# Antibody variants against an HMA domain-containing protein

The target, an HMA domain-containing protein from Alphaproteobacteria: MSALFAAPAFAAEQVVRLEVGGLTCPSCSFIVGNSLKSVESVVIEDFAEGEDPSEGLYTVRFDDEVTSTDALIAAVEENGYPAALLEDPVSGEGS

The starting antibody Fv, with each chain numbered sequentially: VH: QVQLVQSGAEVKKPGASVKVSCKASGYDFTSYYMNWMRQAPGQGLEWMGWINARNGDTTYADKFQGRVTFTLDTSISTAYMELSRLRSDDTAVYYCARDPQERFEFDEGYWGQGTLVTVSS VL: DVVMTQSPLSLPVTLGQPASISCRSSQSLHEHGGAYLLHWYLQKPGQSPQLLIYLASDRASGVPDRFSGSGSGTDFTLKISRVEAEDVGVYYCMQAEYVPPTFGQGTKLEIK

In silico complex, binder last:
Amino acid sequence: MSALFAAPAFAAEQVVRLEVGGLTCPSCSFIVGNSLKSVESVVIEDFAEGEDPSEGLYTVRFDDEVTSTDALIAAVEENGYPAALLEDPVSGEGS
Amino acid sequence: QVQLVQSGAEVKKPGASVKVSCKASGYDFTSYYMNWMRQAPGQGLEWMGWINARNGDTTYADKFQGRVTFTLDTSISTAYMELSRLRSDDTAVYYCARDPQERFEFDEGYWGQGTLVTVSS
Amino acid sequence: DVVMTQSPLSLPVTLGQPASISCRSSQSLHEHGGAYLLHWYLQKPGQSPQLLIYLASDRASGVPDRFSGSGSGTDFTLKISRVEAEDVGVYYCMQAEYVPPTFGQGTKLEIK
């Protein structure tokens, strides 16, 4: 119903979960997290270890007008960590 | 407020084992890796390995593989390092140190006061 | 294993003068969002090591601003702009990017 004034259009925020592997050291999750935080508009909302401790899930919020999920994956993979987007993205939508 | 308090000095004979304790307080014990280092008299620092305090997963430096075991008792926030088949060149001060990295953030590193283990015949 | 080579190994300094310690790694450390996993520790006489500089250039809590760290890749430097008596001890660099993490041999700073 909201026309061009829908507040979400100005925020353009997306929240996604990235599954990252190769987290076999204390520095590993920091490297990945810091790489993600270097991408424009990115905020890490949460990190959780997977069932396999070498895997982790980063919950990432970003402005999809300046950053993409491909940019997130590229930033992580540039540091040698495999990353994949989970298909169940969490989007912020006002109710 | 973060403290790592290690067990007291030990004197051992070659061939024996030693178990050093490291009791943590002032932080969430299971949120950080615990490192173990040692320093022979007048020498530099040597990394022995770490244990993930959340799940007990260990990584040992190759030099110590097969002689060292790291364990935890999370009910008392305590980490242990046991070194077996001691030799005179194992004489050193042994340190536990909380890894400064928590999850994806960098925090402060803290070291125990050290435990002197002397191995002599 | 990544070898960390410090120079000098012995550093006698006159009070109030600057000091500089070099740390070189056998493998390049990567930049991670503007940071390098290279840390500096100070071990004062009779004490446990204490974190001095982390992520190559960030001072740990309570460390005076006369201490600074810099560098990239394979070459890192710790500088003390004006040495004080409390700065006496052995300085170690440590890389935490590669497993196993490794220390430099140490640089003993003493007042001459």

All structures and binding outcomes described here are computational predictions, and none has been measured.

## Leucine in place of heavy Phe104

Heavy Phe104, in CDR-H3, rests against target Gly33, Ile44, Phe47 and Tyr58. With leucine here, the antibody is predicted to bind more tightly. Leucine keeps the last three partners and exchanges Gly33 for Ser29, while heavy Gln101 gains contact with target Ser27. A smaller, branched side chain probably fits this largely hydrophobic patch more comfortably. The mutant becomes the reference, the design on which further changes are made and judged.

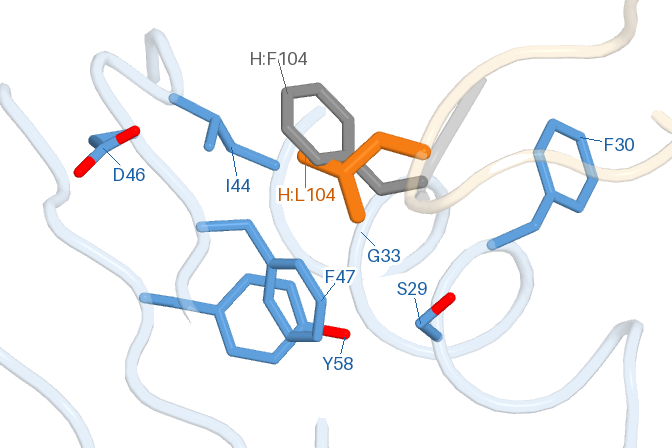
Leucine (orange) in place of heavy Phe104 (gray), with target residues including Ser29, Ile44, Phe47 and Tyr58 in blue. The close-ups each come from a single predicted structure, whose polar contacts are dashed; the text follows the consensus of the predictions, so the two can differ.

## Serine in place of light His32

In CDR-L1, light His32 lies against target Ile31 and forms hydrogen bonds to Asn79 and, through its backbone, Asn34. Predicted affinity is lower with serine. The new residue touches target Asn34 and bonds to its backbone, but loses Ile31 and Asn79. It may be too short to cover the nonpolar side chain of Ile31.

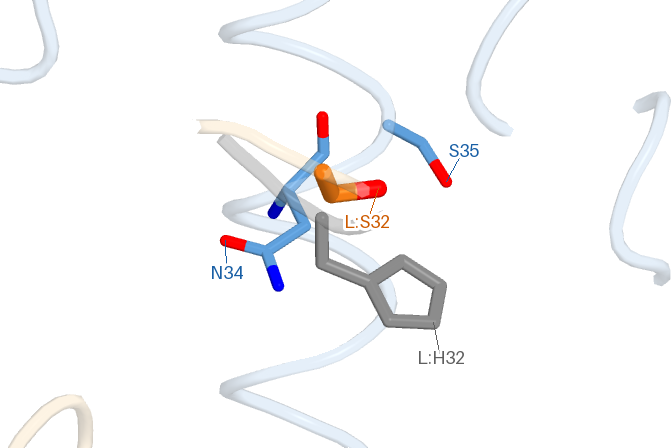
Serine in place of light His32 near target Asn34 and Ser35, with the earlier binder superimposed on the new pose.

## Valine in place of heavy Arg103

Heavy Arg103, in CDR-H3, forms a salt bridge with target Asp46, lies against Phe47, and makes hydrogen bonds involving backbone atoms with Ser29 and Phe47. Changing it to valine is predicted to destabilize the complex. Valine touches target Ser29, Phe47 and Tyr58 without any of those polar bonds, and heavy Leu104 loses Phe47 and Tyr58. The cost probably includes both the missing bonds and the disturbed packing next door.

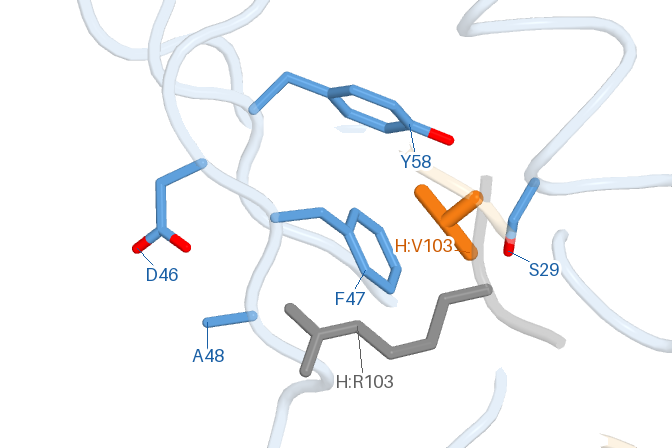
Valine in place of heavy Arg103, beside target Ser29, Asp46, Phe47 and Tyr58.

## Arginine in place of heavy Tyr33

Heavy Tyr33, in CDR-H1, covers Cys25 and Pro26 in a target loop. The arginine mutant is predicted to bind far more weakly, and no reliable bound structure emerges. An aromatic ring offers a broad face to proline and cysteine, which a flexible, charged side chain is unlikely to reproduce.

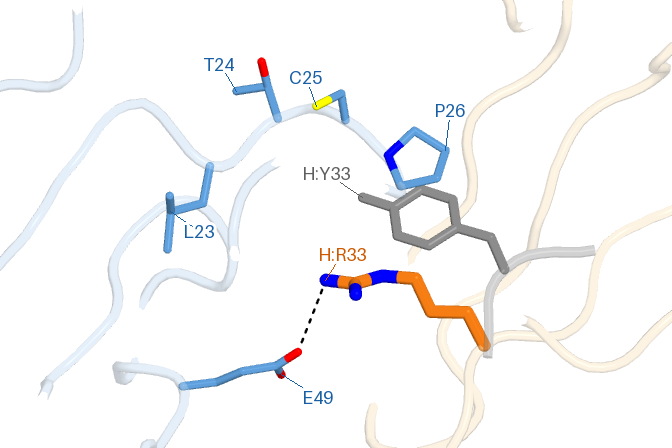
Arginine in place of heavy Tyr33, near target Leu23 to Pro26 and Glu49.

## Arginine at heavy 33, valine at heavy 104, tyrosine at light 33

Arginine in place of heavy Tyr33 now accompanies valine in place of heavy Leu104, on the patch around target Ile44, and tyrosine in place of light Gly33, whose backbone bonds to target Asn34. Predicted affinity is much lower, and the binding geometry is uncertain. The arginine alone could account for this, so little can be inferred about its companions.

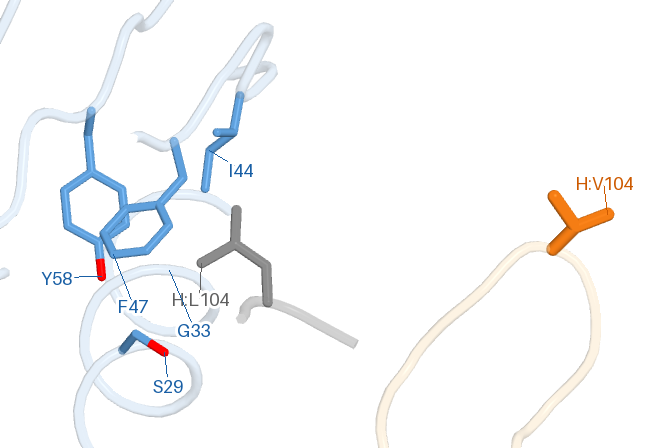
Valine in place of heavy Leu104, superimposed on the earlier pose near target Ile44, Phe47 and Tyr58.

## Alanine at light 33, tryptophan at light 37, isoleucine at light 55

This mutant has alanine in place of light Gly33, tryptophan in place of light Leu37 and isoleucine in place of light Leu55. The original residues all face a target helix: the glycine bonds to Asn34, Leu37 meets Ser27, Phe30 and Ile31, and Leu55, in CDR-L2, meets Phe30. Together the changes are predicted to destabilize the complex greatly, leaving no dependable contacts. Tryptophan may crowd the helix, although its effect is not isolated.

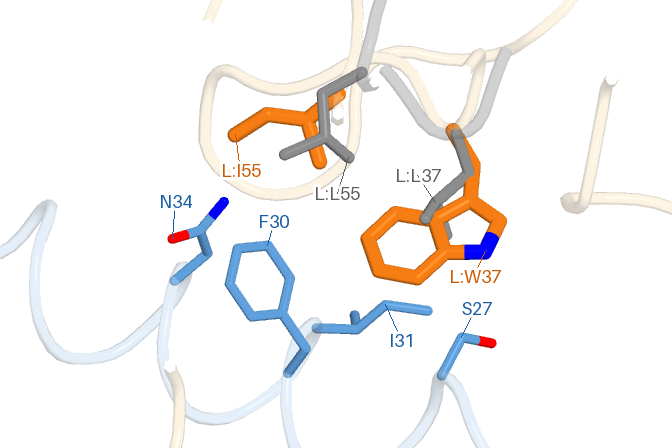
Tryptophan in place of light Leu37 and isoleucine in place of light Leu55, by target Ser27, Phe30, Ile31 and Asn34.

## Leucine in place of light His32

Light His32, the partner of target Ile31, Asn34 and Asn79, is next changed to leucine. Predicted affinity is essentially unchanged, and the reference keeps histidine. Leucine gives up both hydrogen bonds but stays against Ile31. New backbone bonds link light Gly33 to target Asn79 and heavy Arg103 to target Phe30. Comparison with serine suggests that covering Ile31 matters more than histidine's hydrogen bonds, though the new bonds may also compensate.

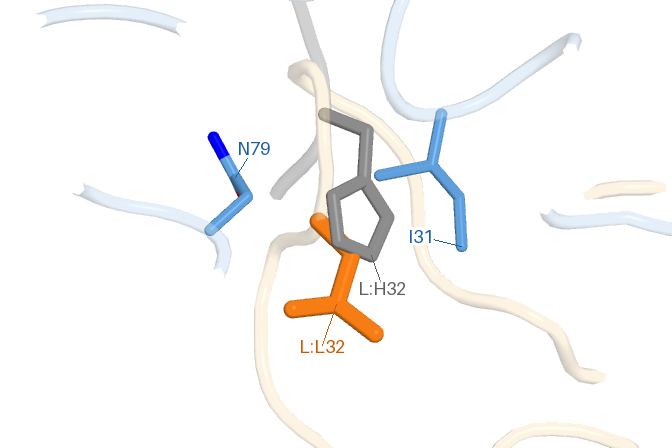
Leucine in place of light His32, with target Ile31 and Asn79.

## Valine at heavy 99, tyrosine at heavy 106, asparagine at light 37

CDR-H3 receives valine in place of heavy Asp99, which contacts target Pro26, and tyrosine in place of heavy Phe106, which grazes target Phe30. Asparagine stands in place of light Leu37, against the helix. The mutant is predicted to bind much more weakly and cannot be placed on the target with confidence. A polar amide may suit target Phe30 and Ile31 poorly, but any of the changes could contribute.

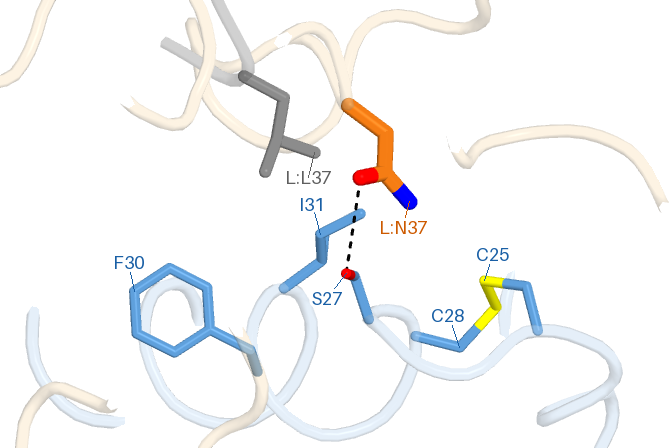
Asparagine in place of light Leu37, near target Ser27, Phe30 and Ile31.

## Isoleucine at heavy 50, threonine at light 33, arginine at light 55

Heavy Trp50, in CDR-H2, shares target Cys25 and Pro26 with heavy Tyr33. Isoleucine takes its place, with threonine in place of light Gly33, by target Asn34, and arginine in place of light Leu55, by target Phe30. Predicted affinity is far lower, with no trustworthy arrangement of the complex. Losing a large ring at the loop and adding charge beside Phe30 are both plausible causes.

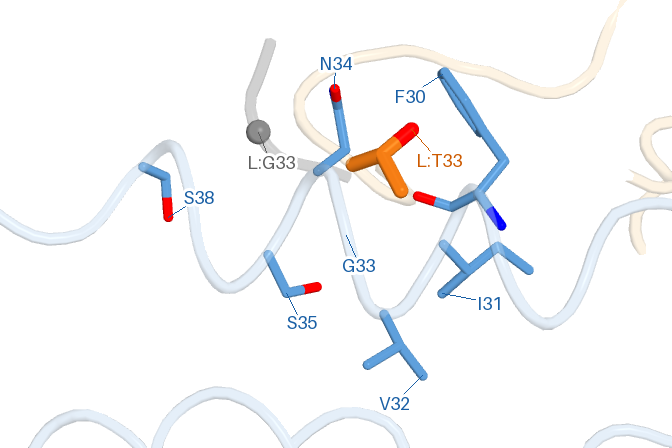
Threonine in place of light Gly33, superimposed on the earlier pose near target Phe30 to Ser35 and Ser38.

## Threonine at heavy 99, tyrosine at light 35, serine at light 96

Threonine in place of heavy Asp99, against target Pro26, is combined with tyrosine in place of light Ala35 and serine in place of light Ala96. Ala35 skims target Phe30 and Asn34, while Ala96, in CDR-L3, just reaches target Ser27. The combination is predicted to destabilize the complex severely. Tyrosine may need more room than alanine leaves, but the modelled structure is too uncertain to explain the loss.

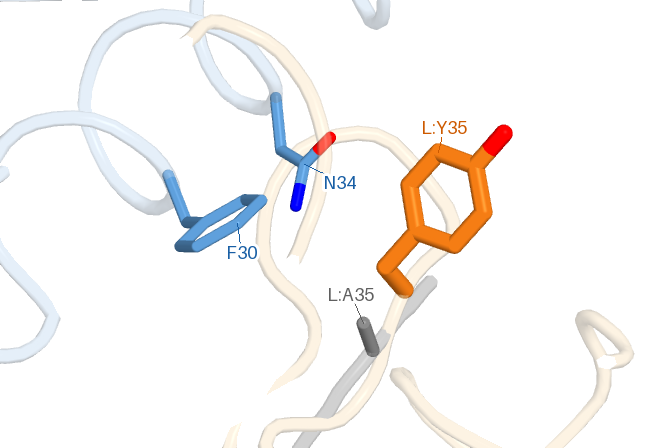
Tyrosine in place of light Ala35, beside target Phe30 and Asn34.

## Glutamate in place of heavy Gln101

Heavy Gln101, in CDR-H3, lies across target Pro26, Ser27 and Phe30. With glutamate, similar in shape but negatively charged, the antibody is predicted to bind more weakly. All three contacts become marginal, and heavy Arg103 stops packing against target Phe47, although heavy Arg54 gains a hydrogen bond to the backbone of target Gly50. A carboxylate is costly to remove from water, which probably disfavors it between two nonpolar rings.

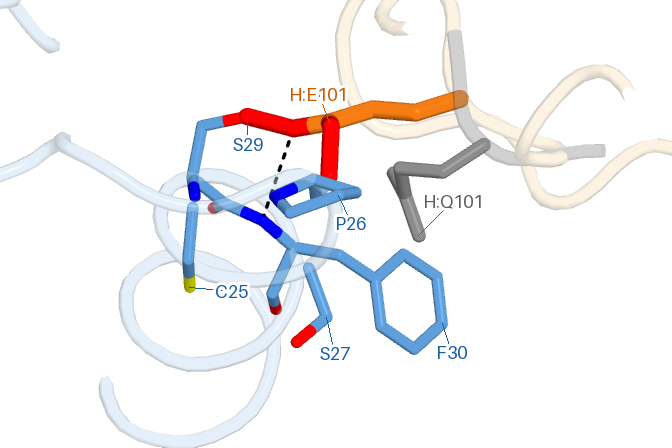
Glutamate in place of heavy Gln101, near target Pro26, Ser27 and Phe30.

## Tyrosine in place of heavy Asp99

Heavy Asp99, adjoining target Pro26, is now changed on its own, to tyrosine. Predicted affinity is lower. The ring finds no lasting target contact, and heavy Gln101 loses target Pro26 and Ser27. A backbone hydrogen bond to target Ser29 passes from heavy Arg103 to heavy Glu102. The added bulk seems to rearrange CDR-H3 without enlarging the interface.

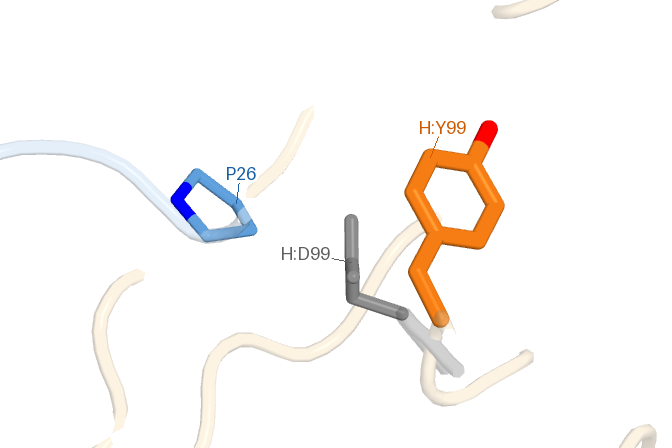
Tyrosine in place of heavy Asp99, with target Pro26.

## Tryptophan at heavy 33, methionine at heavy 106, histidine at light 96

Here tryptophan stands in place of heavy Tyr33, over target Cys25 and Pro26. Methionine in place of heavy Phe106 and histidine in place of light Ala96 alter glancing contacts with target Phe30 and Ser27, respectively. The mutant is predicted to bind more weakly. Yet each new residue engages the target more: tryptophan adds Thr24, methionine settles against Phe30, and histidine meets Pro26 and Ser27, bonding to the latter through its own backbone. These contacts do not explain the result.

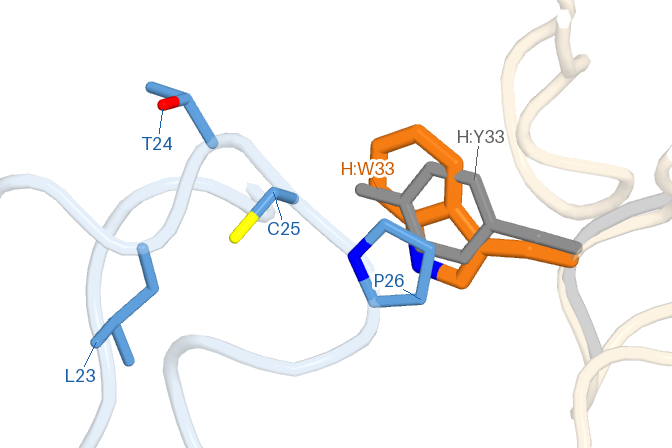
Tryptophan in place of heavy Tyr33, beside target Leu23 to Pro26.

## Serine at heavy 50, leucine at heavy 103 and light 33

Serine in place of heavy Trp50 alters a partner of target Cys25 and Pro26. Leucine appears in place of both heavy Arg103, which engages target Ser29, Asp46 and Phe47, and light Gly33, bonded to target Asn34. Predicted affinity is much lower, and no well-defined complex forms in the model. Loss of the tryptophan ring and of arginine's polar bonds may both contribute.

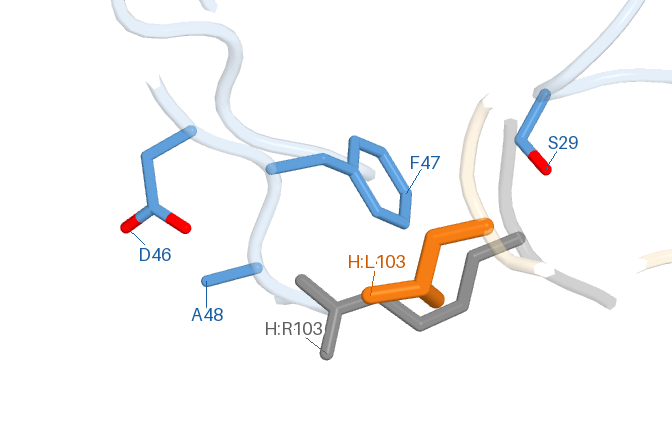
Leucine in place of heavy Arg103, near target Ser29, Asp46, Phe47 and Ala48.

## Tyrosine in place of light Pro101

Light Pro101, in CDR-L3, has no persistent contact with the target. Tyrosine here is predicted to stabilize the complex, and it joins heavy Leu104 in the reference. The new residue only brushes target Pro26, which hardly explains the gain. An indirect effect on the shape of CDR-L3 or on neighboring side chains is possible.

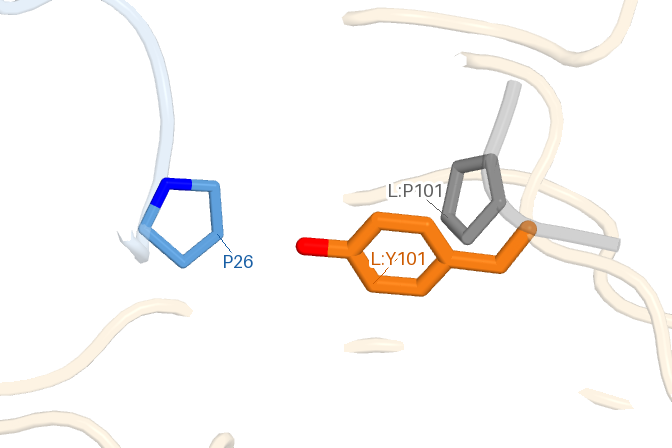
Tyrosine in place of light Pro101, with target Pro26.

## Tryptophan at heavy 52, arginine at heavy 104, isoleucine at heavy 106

This mutant carries tryptophan in place of heavy Asn52, which grazes target Pro53, arginine in place of heavy Leu104, on the hydrophobic patch, and isoleucine in place of heavy Phe106, now against target Phe30. It is predicted to bind far more weakly.

Tryptophan bonds to the backbone of Pro53, but arginine leaves the patch for a faint contact with target Asp46, and isoleucine scarcely reaches Phe30. Heavy Gln101 also loses its packing, while heavy Glu102 gains target Ser29 and a salt bridge to Lys37. The new polar bonds apparently cannot repay the lost nonpolar contacts.

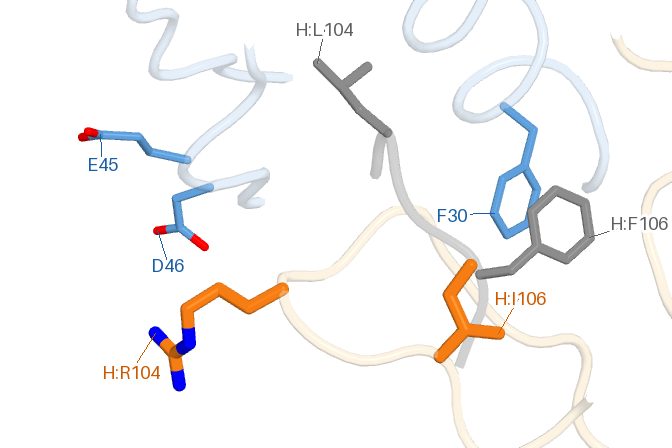
Arginine in place of heavy Leu104 and isoleucine in place of heavy Phe106 near target Phe30, Glu45 and Asp46, with the earlier binder superimposed on the new pose.

## Lysine at heavy 54, phenylalanine at heavy 101, asparagine at light 33

Lysine stands in place of heavy Arg54, a CDR-H2 residue that forms a salt bridge with target Glu49 and touches Pro53. With it come phenylalanine in place of heavy Gln101, across target Pro26, Ser27 and Phe30, and asparagine in place of light Gly33, now only skimming target Asn34 and Ser38. Predicted affinity is higher, and all three changes enter the reference.

Lysine and phenylalanine keep their predecessors' partners, and asparagine makes fuller contact with Asn34 and Ser38, although heavy Arg103 loses its backbone bond to target Ser29. A nonpolar ring between Pro26 and Phe30 and better coverage of the helix could both help, but neither effect is isolated.

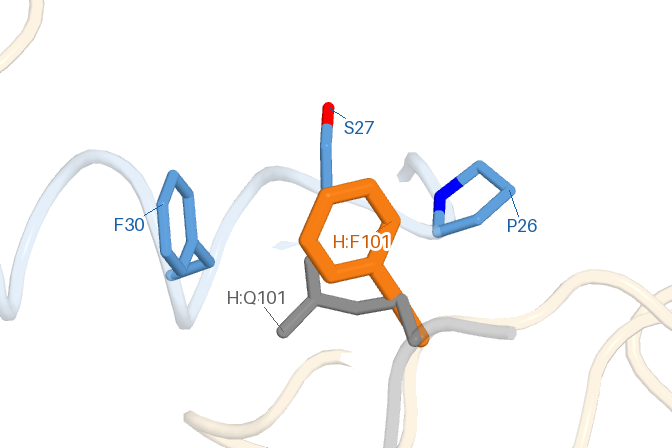
Phenylalanine in place of heavy Gln101, beside target Pro26, Ser27 and Phe30.

## Histidine at heavy 50, methionine at heavy 101, phenylalanine at heavy 103

Histidine in place of heavy Trp50, over target Cys25 and Pro26, accompanies methionine in place of heavy Phe101, across target Pro26, Ser27 and Phe30, and phenylalanine in place of heavy Arg103, against target Phe47. These changes are predicted to destabilize the complex greatly.

Histidine retains only Pro26, while methionine keeps all three partners. The new phenylalanine meets target Phe47 and Glu49 and makes backbone bonds to Ser29 and Phe30, but light His32 loses its bond to target Asn34. Reduced coverage of Cys25 is one possible cause among several.

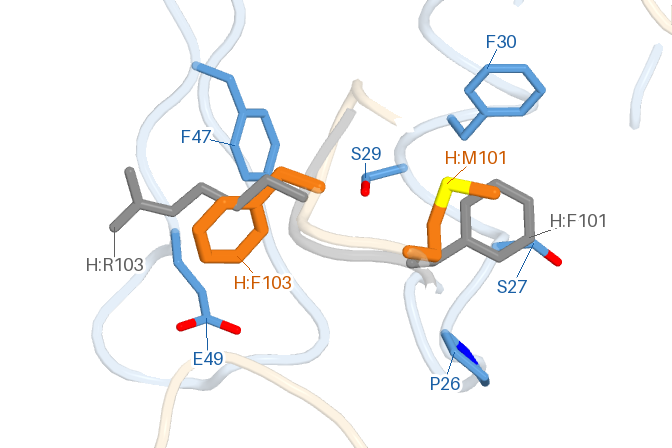
Phenylalanine in place of heavy Arg103 and methionine in place of heavy Phe101, near target Pro26, Ser29, Phe30, Phe47 and Glu49.

## What the target asks of a binder

The best design of the series carries heavy Lys54, Phe101 and Leu104 with light Asn33 and Tyr101. It has a confidently modelled interface and is predicted to bind far more tightly than the starting antibody.

Its sequence: VH: QVQLVQSGAEVKKPGASVKVSCKASGYDFTSYYMNWMRQAPGQGLEWMGWINAKNGDTTYADKFQGRVTFTLDTSISTAYMELSRLRSDDTAVYYCARDPFERLEFDEGYWGQGTLVTVSS VL: DVVMTQSPLSLPVTLGQPASISCRSSQSLHEHNGAYLLHWYLQKPGQSPQLLIYLASDRASGVPDRFSGSGSGTDFTLKISRVEAEDVGVYYCMQAEYVPYTFGQGTKLEIK

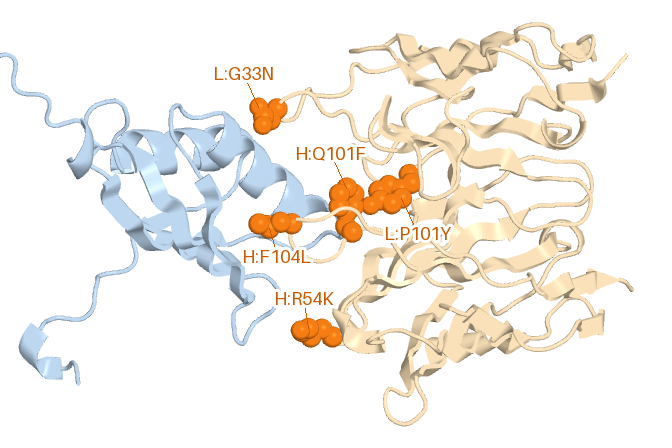
The whole final complex, with the target pale blue, the binder pale orange and the side chains that differ from the start as orange spheres.

The predictions favor closely fitted, mostly nonpolar contact in three areas. At the target's Cys25 and Pro26, they favor the aromatic heavy Tyr33 and Trp50, with the compact heavy Asp99 alongside and light Tyr101 at the margin. Along the target helix, they favor hydrophobic side chains around Phe30 and Ile31, supplied by heavy Phe101 and light Leu37 and Leu55. Histidine or leucine at light 32 reaches Ile31, and light Asn33 covers the polar Asn34 and Ser38. At target Ile44, Phe47 and Tyr58, they favor leucine at heavy 104 beside the long heavy Arg103. Outside these areas, a positive residue at heavy 54 pairs with target Glu49.

The predictions disfavor arginine at heavy 33, glutamate at heavy 101, a bulky ring at heavy 99, and short side chains at heavy 103 or light 32. The preferences for heavy Trp50 and Phe101 and light Asn33, Leu37 and Leu55 are less certain, because they rest on combined changes. Extra contacts alone are no assurance of higher predicted affinity, particularly when they disturb packing that is already in place.